# Redesigning a nanobody against a molybdate transport regulator

Our target was the molybdate transport system regulatory protein from Cytophagales.

Target sequence: MAYKVKSRLWLESDEEMLLGMGRLRLLKALQVCGSISGAAKELGMSYRKAWHLIDSSNSHSKQPLVEKSTGGKNGGGAKLTPYGEKLLSNFEHLAAKCETFLEEEMDKMDWS

Starting nanobody, numbered sequentially along the chain: EVQLVESGGGLVQAGGSLRLSCVASGIKSFRYSTAWYRQPPGNERDWVATIGYWLTIYADSVKGRFTVSRDNAKNTLYLQMNSLEPEDTATYYCWDEYNKIWGQGTLVTVSS

Computed backbone of the complex, before any changes:
């Protein structure tokens, strides 16, 4: 039997949540699917809820994270802005480094 | 220098299974988002699956048949392919989203 460490990270702006697990999953799904409806379907949430989260994230960021795109084969026409791509990448880096650090520190400790 | 090397491709009958591996070298820590793509003969590369920090997403054409996984200790990405169909015939590539690097590819041929 081995212990696993878990953590939760979120980014705030003006004391409001900008990015947490749910919003990051939605932004990543949008990046892959190319549409809000596709991302919502993938995550099992309503289109209305997905749009609300995106709108909230856009209003709390220094620049829009998501913009509408011209329609295409992906339907629903939305994509991450360059700023949204950067924030998603930056936060993924932080989360990965945090997880690695925690695992390394756990390995140095006696849990027996 | 980061390099990705795929393996595990080959000839298999329809209904069969294969497991592909993608080994990364030149990296001391984890990848944040990594994907499998495939290129059928004479066609463009198509996205198959993405494994990111918070979620794993599959193309509709492979859902329920393919499973992607990652062993971070070995810097290895896996694609378990079950219930293979002739339409799955393609060269399969792994993609490191962070470093923007493709592997060399491994050929999968599914005979009817």
């Amino acid at each position: 039997m081995a212990y696993k460490v878990k953590s939760r990270l979120w980014l705030e702006s003006d004391e409001e949540m900008l990015l947490g697990m749910g919003r990051l999953r939605l932004l990543k799904a949008l990046q892959v699917c190319g549409s809000i409806s596709g991302a919502a379907k993938e995550l099992g949430m309503s289109y209305r809820k997905a749009w609300h989260l995106i709108d909230s994230s856009n209003s709390h960021s220094k620049q829009p994270l998501v913009e509408k795109s011209t329609g295409g084969k992906n339907g629903g026409g939305a994509k991450l802005t360059p700023y949204g791509e950067k924030l998603l990448s930056n936060f993924e880096h932080l989360a990965a480094k945090c997880e690695t650090f925690l695992e390394e520190e756990m390995d140095k400790m006696d849990w027996s | 220098e980061v390099q990705l090397v795929e393996s595990g491709g080959g000839l298999v009958q329809a209904g069969g299974s294969l497991r592909l591996s993608c080994v990364a070298s030149g990296i001391k820590s984890f990848r944040y988002s990594t994907a499998w793509y495939r290129q059928p003969p004479g066609n463009e590369r198509d996205w198959v699956a993405t494994i990111g920090y918070w979620l794993t997403i599959y193309a509709d054409s492979v859902k329920g048949r393919f499973t992607v996984s990652r062993d971070n200790a070995k810097n290895t990405l896996y694609l378990q392919m079950n219930s293979l169909e002739p339409e799955d015939t393609a060269t399969y590539y792994c993609w490191d989203e962070y470093n923007k690097i493709w592997g060399q590819g491994t050929l999968v041929t599914v005979s009817s």

Every structure and every shift in binding came from computation, and none was measured.

## W54V/L55Q

We began in the binder's CDR2 loop with W54V/L55Q, and predicted binding improved. Valine kept the tryptophan's contacts with target Met21, Leu24 and Arg25, but gave up Leu88, Phe91, Glu92 and a backbone hydrogen bond to Arg25. Next door, Gln55 traded leucine's contact with target Lys28 for a hydrogen bond to the Arg25 backbone, a natural partner for an amide. Either substitution could have been responsible, and both went into the current lead.

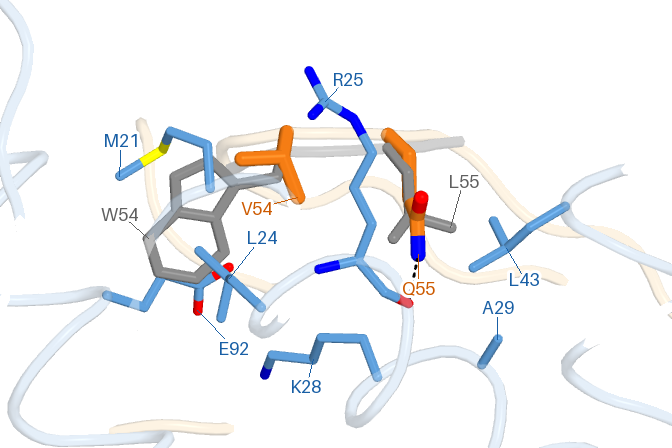
W54V/L55Q, with old side chains in gray, new ones in orange, and target residues including Met21, Leu24 and Arg25 in blue. Each close-up shows one of several predicted models, with close polar atoms joined by dashes; the text goes by what most predictions agree on, which may be fewer bonds.

## R31H/S33D/Y98F

R31H/S33D/Y98F, spanning CDR1 and CDR3, came out far behind in the prediction and could not be placed reliably on the target. In the current lead, Arg31 formed salt bridges with target Glu99 and Glu103, Ser33 hydrogen-bonded to target Lys28 and Glu92, and Tyr98 lay against target Ser89 and His93. Histidine may have weakened those bridges, and aspartate may have repelled Glu92.

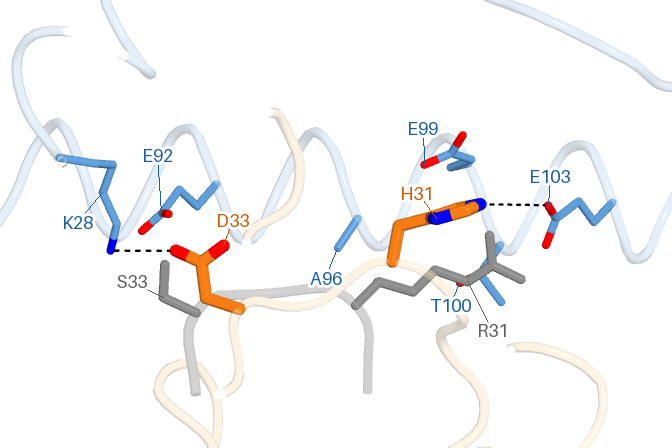
R31H and S33D near target Lys28, Glu92, Glu99 and Glu103.

## T50D

The single CDR2 substitution T50D greatly reduced predicted binding. Thr50 had only grazed target Val32, yet the variant had no dependable binding mode. So light a contact hardly explained the loss, though a charge in a sheltered spot may have been costly.

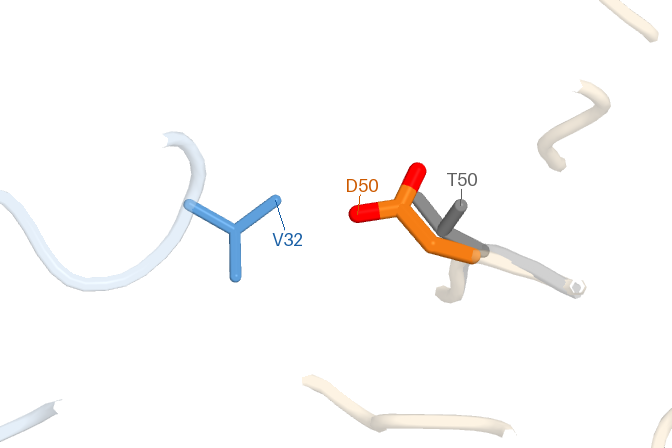
T50D laid onto the earlier design's pose, beside target Val32.

## I57L

Further along CDR2, I57L came out ahead in the prediction and joined the current lead. Isoleucine had touched target Ala29, Val32 and Glu42; leucine, equally hydrophobic but differently branched, kept Ala29 and Glu42. The contacts offered no clear reason for the gain.

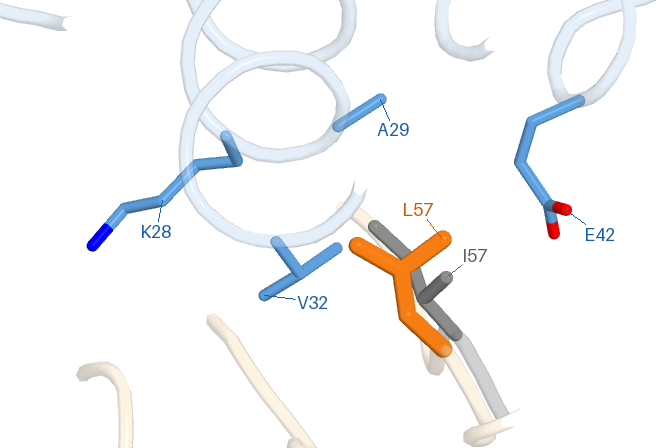
I57L among target Lys28, Ala29, Val32 and Glu42.

## R31Y

Back in CDR1, R31Y left predicted binding essentially unchanged. The arginine's salt bridges to target Glu99 and Glu103 gave way to a ring resting on Ala96 and Thr100, while binder Ser33 lost its hydrogen bonds to target Glu92. Perhaps the new packing offset the polar losses. The current lead kept Arg31.

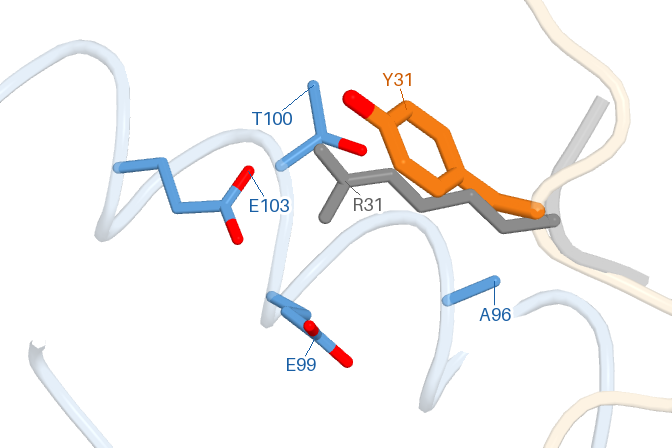
R31Y facing target Ala96, Glu99, Thr100 and Glu103.

## Q55G

What about removing a CDR2 side chain altogether? Q55G was expected to hurt. Glycine lost the glutamine's hydrogen bond to the backbone of target Arg25 and scarcely reached that residue. Its neighbours picked up contacts, including a backbone hydrogen bond from Val54 to target Arg25, but binder Tyr32 and Ser33 let go of target Glu92. The effect seemed to spread beyond one loop.

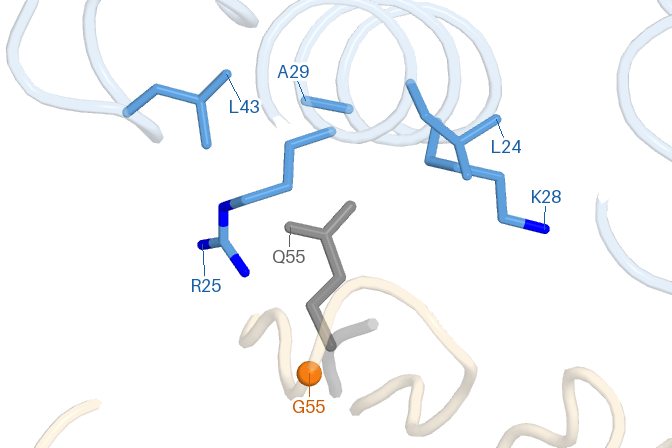
Q55G near target Arg25, Lys28 and Ala29.

## Q55W

At the other extreme of size, Q55W sharply reduced predicted binding, and no convincing complex emerged. Glutamine had fitted against target Arg25 and bonded to its backbone. A rigid indole was probably too bulky for that space.

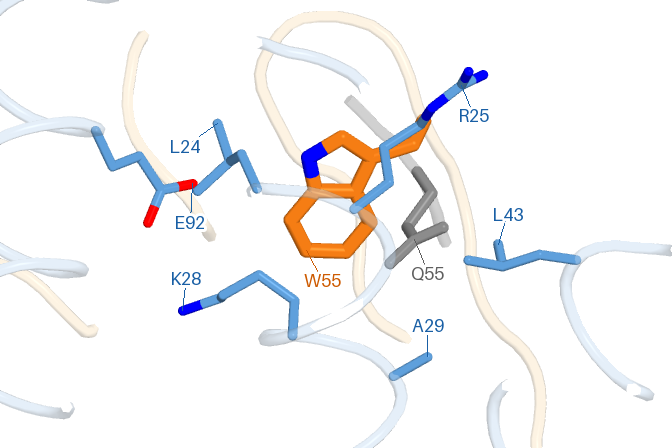
Q55W with target Leu24, Arg25, Lys28 and Ala29.

## K28R/L57W/Y98T

With a substitution in each CDR, K28R/L57W/Y98T fell far behind in the prediction, its position on the target uncertain. The binder's own Lys28 had lacked a steady partner, whereas Leu57 had met target Ala29 and Glu42, and Tyr98 had met target Ser89 and His93. Crowding at 57 and loss of the ring at 98 were both plausible causes.

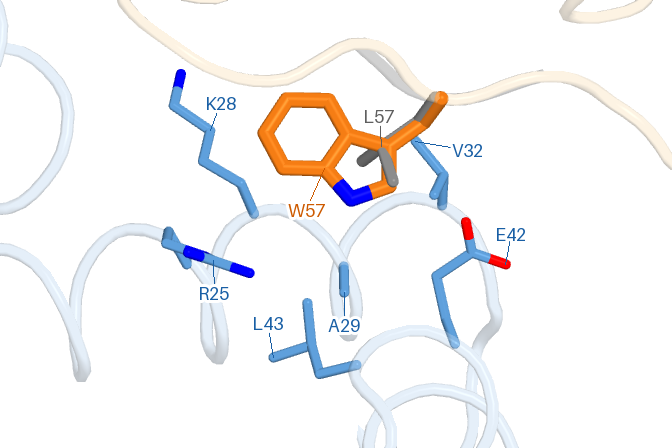
L57W superimposed on the earlier design's pose, near target Ala29, Val32 and Glu42.

## Q55K/L57R/E97I

Q55K/L57R/E97I, in CDR2 and CDR3, was expected to hurt badly, and it gave no trustworthy arrangement of the two proteins. It removed the acid that had formed a salt bridge with target Lys28. It also put positive charges where Gln55 had touched target Arg25 and Leu57 had touched target Ala29 and Glu42. Despite that nearby glutamate, repulsion from the target's Arg25 and Lys28 may have contributed.

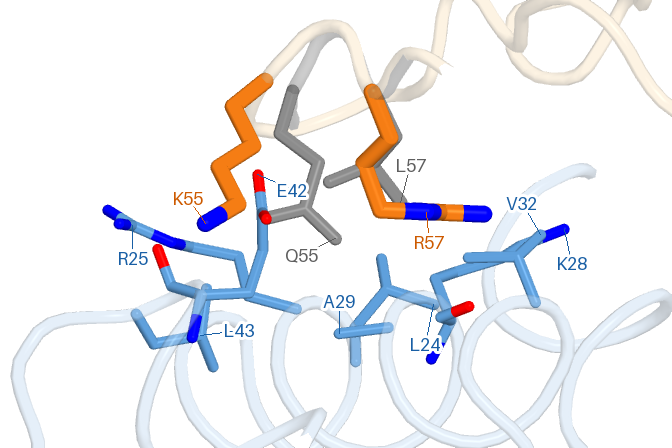
Q55K and L57R laid onto the earlier design's pose, with target Arg25, Lys28 and Glu42.

## S29T/S33N/Q55L

For S29T/S33N/Q55L, across CDR1 and CDR2, predicted binding was much reduced, and the docking was too uncertain to interpret. Ser29 had merely brushed target Thr100. Leucine could not supply the side-chain hydrogen bond of Gln55, and asparagine may have been too long to copy the bonds from Ser33 to target Lys28 and Glu92. We could not separate these effects.

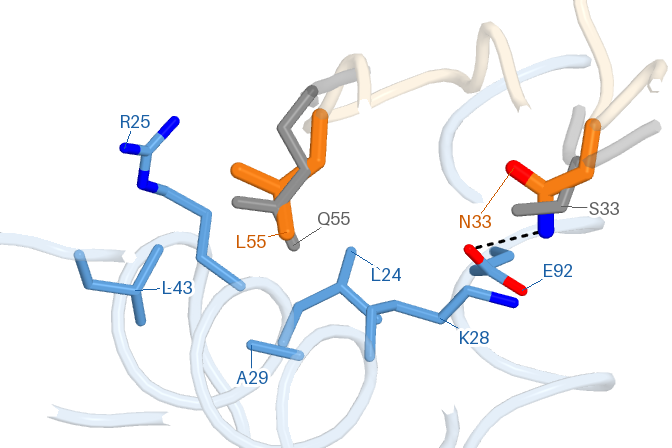
Q55L and S33N near target Arg25, Lys28 and Glu92.

## S29D/Q55L/L57I

In the same two loops, S29D/Q55L/L57I improved predicted binding and became the current lead. Where serine had hardly engaged, Asp29 settled against target Ala96, Lys97 and Thr100, with a salt bridge to the lysine and a hydrogen bond to the threonine. Binder Lys28 gained a salt bridge to target Glu104, and Arg31 reached target Ala96.

The other substitutions restored starting residues. Leu55 left target Arg25 for Lys28 and Ala29, Ile57 exchanged target Ala29 for Val32, and the Val54 backbone bonded to target Arg25. The new charge pairs made an attractive explanation, but S29D was never tried alone.

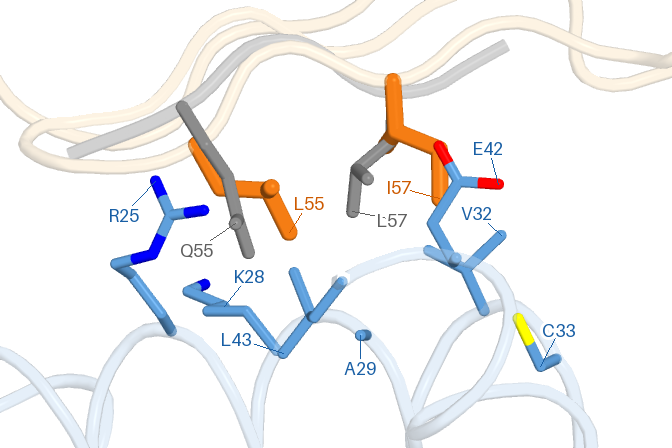
Q55L and L57I beside target Arg25, Lys28, Ala29, Val32 and Glu42.

## Y53L

Y53L, in CDR2, was expected to help and was carried forward. Leucine preserved the tyrosine's packing against target Met21, Glu92, Ala95, Ala96 and Glu99, along with its backbone hydrogen bond to Glu92. The hydrogen bond to Glu99 disappeared, as did the contact between binder Arg31 and target Ala96. Those losses did not explain a gain, though a smaller aliphatic group may have sat more comfortably beside methionine and alanines.

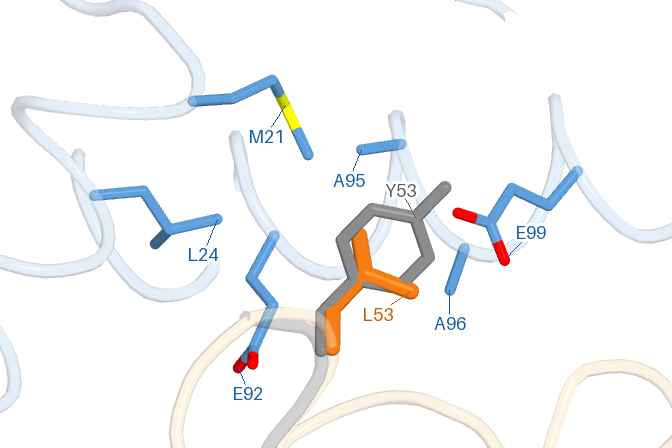
Y53L among target Met21, Glu92, Ala95, Ala96 and Glu99.

## G52T

One residue earlier, G52T reduced predicted binding. Glycine had just skimmed target Glu92, and threonine now leaned on target Lys28. Meanwhile, binder Asp29 lost its packing against target Lys97 and Thr100, and Ser33 lost its backbone hydrogen bond to target Glu92. In this background, the added side chain may have nudged CDR1 out of position.

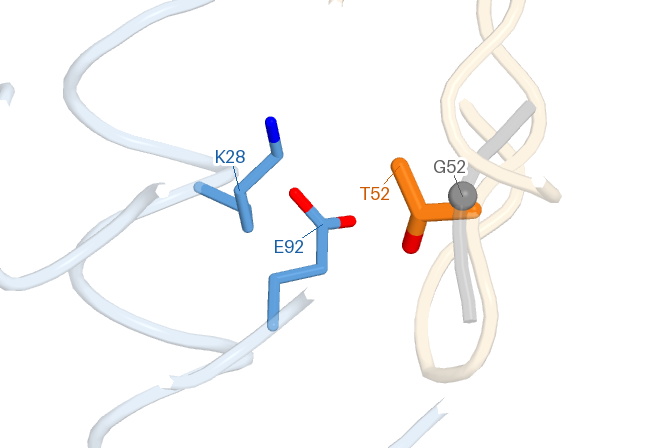
G52T with target Lys28 and Glu92.

## Y32H/S33A/V54W

Y32H/S33A/V54W came out far behind the current lead in the prediction. In CDR2, tryptophan added target Met21, Phe91 and Ala95 to valine's contacts, although binder Leu53 lost touch with Met21. In CDR1, His32 barely reached target Glu92, His93 and Ala96, which tyrosine had covered, and Ala33 lacked the hydroxyl that had bonded to target Lys28 and Glu92. A broader footprint at 54 was evidently no guarantee of a better interface.

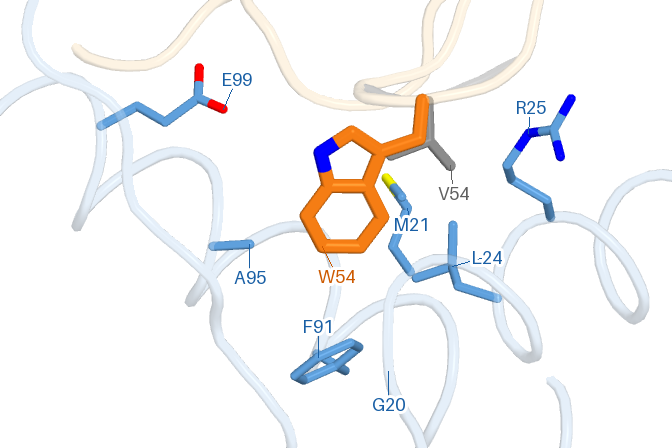
V54W near target Met21, Leu24, Arg25, Phe91 and Ala95.

## V54T/L55Q/Y98R

With V54T/L55Q/Y98R, predicted binding dropped steeply. In CDR3, arginine kept the tyrosine's contact with target His93 and added hydrogen bonds to Ser89 and Asn90. In CDR2, Gln55 again bonded to the backbone of target Arg25, but the more polar Thr54 lost target Leu24. Binder Lys28 also lost its bridge to target Glu104, and Asp29 its packing on target Thr100. These losses may have outweighed the new hydrogen bonds.

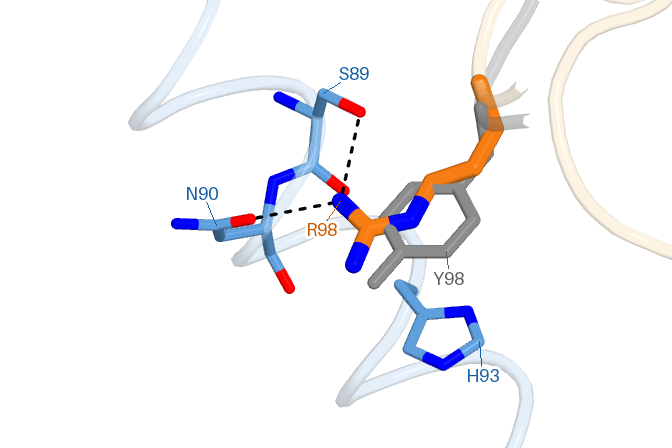
Y98R beside target Ser89, Asn90 and His93.

## G52T/L55Q/I57L

G52T/L55Q/I57L combined CDR2 substitutions we had already met, and it came out ahead in the prediction, becoming the current lead. Thr52 rested on target Lys28. Gln55 traded leucine's contacts with target Lys28 and Ala29 for Arg25 and its backbone, while Leu57 picked up both abandoned residues and kept Val32 and Glu42.

Recall that G52T alone was expected to hurt. This time the CDR1 contacts survived, perhaps because replacing Leu55 made room around target Lys28. Whether threonine contributed or was merely tolerated remained open.

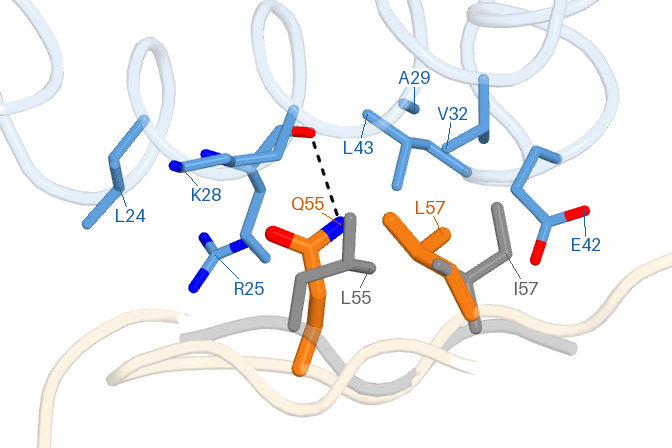
L55Q and I57L with target Arg25, Lys28, Ala29, Val32 and Glu42.

## D29Y/V54A/T56P

D29Y/V54A/T56P was expected to hurt severely. In CDR1, tyrosine touched target His93 and surrendered all of aspartate's contacts, including the salt bridge to target Lys97. In CDR2, the shorter Ala54 lost target Leu24. Pro56, replacing a threonine that had grazed target Glu42, made a backbone hydrogen bond to Arg25, but binder Gln55 lost its own bond to that residue. Disruption in both loops probably played a part.

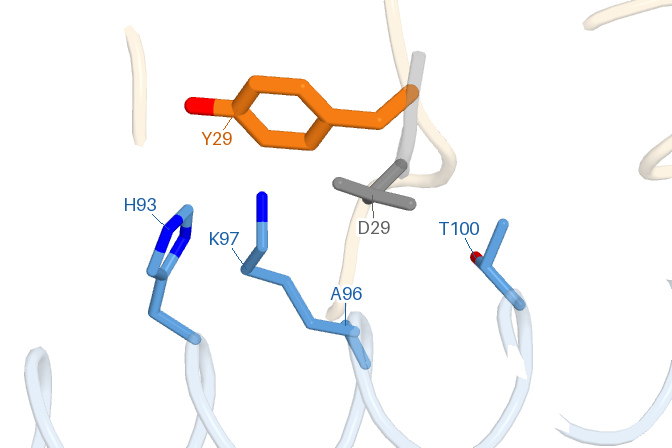
D29Y near target His93, Ala96, Lys97 and Thr100.

## D29E/Y32W/Y98P

Predicted binding was reduced by D29E/Y32W/Y98P, in CDR1 and CDR3. Glu29 kept the charge and the hydrogen bond to target Thr100 but lost the bridge to Lys97, suggesting that length mattered too. Trp32 lost target Ala96, Pro98 left target His93 and hardly met Ser89, and binder Lys28 parted from target Glu104. The current lead stood.

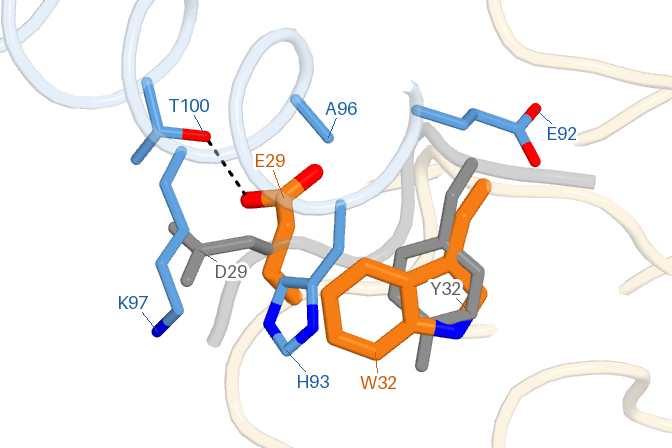
D29E and Y32W with target Glu92, His93, Ala96, Lys97 and Thr100.

## S29D/G52T/Y53L/W54V/L55Q/I57L

The best design overall carried S29D/G52T/Y53L/W54V/L55Q/I57L. Its predicted binding was greatly improved over the start, and its interface was modelled with confidence.

Final sequence: EVQLVESGGGLVQAGGSLRLSCVASGIKDFRYSTAWYRQPPGNERDWVATITLVQTLYADSVKGRFTVSRDNAKNTLYLQMNSLEPEDTATYYCWDEYNKIWGQGTLVTVSS

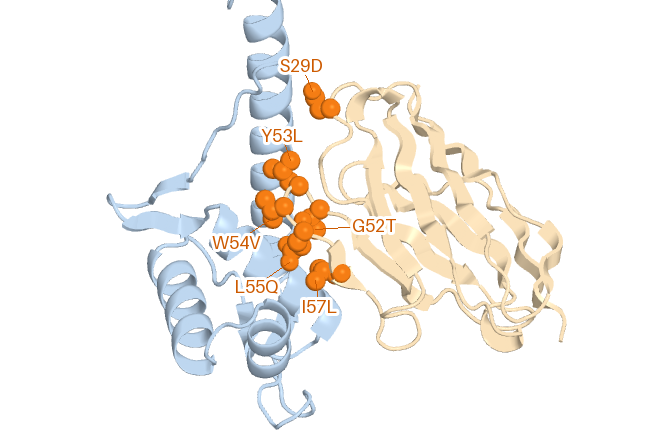
The whole final complex, with the target in pale blue, the binder in pale orange, and side chains that differ from the start as orange spheres.

So what did this target want from a binder? In CDR1, the predictions favored charges matched to a target helix: a short acid at 29 for target Lys97, lysine at 28 for target Glu104, and arginine at 31 for target Glu99 and Glu103, though tyrosine at 31 did about as well. Every lead also kept Tyr32 and Tyr98 against target His93, the small hydroxyl of Ser33 between target Lys28 and Glu92, and Glu97 paired with that lysine. The case for these was less direct, since they were only replaced in combinations. Framework Trp47 and Lys63, meeting target Val32 and Glu42 respectively, were never varied.

In CDR2, the predictions favored moderately sized hydrophobic side chains: leucine at 53 by target Met21 and Ala95, valine at 54 on target Leu24, and leucine or isoleucine at 57 near target Val32 and Glu42. Glutamine at 55 supplied a hydrogen bond to the backbone of target Arg25, although leucine also served in a lead, and threonine at 52 came out ahead only alongside Gln55 and Leu57.

The predictions argued against aspartate at binder position 50 and against glycine or tryptophan at 55. More tentatively, they disfavored added positive charge near target Arg25 and Lys28, and combinations that gained contacts in one loop while loosening those of CDR1.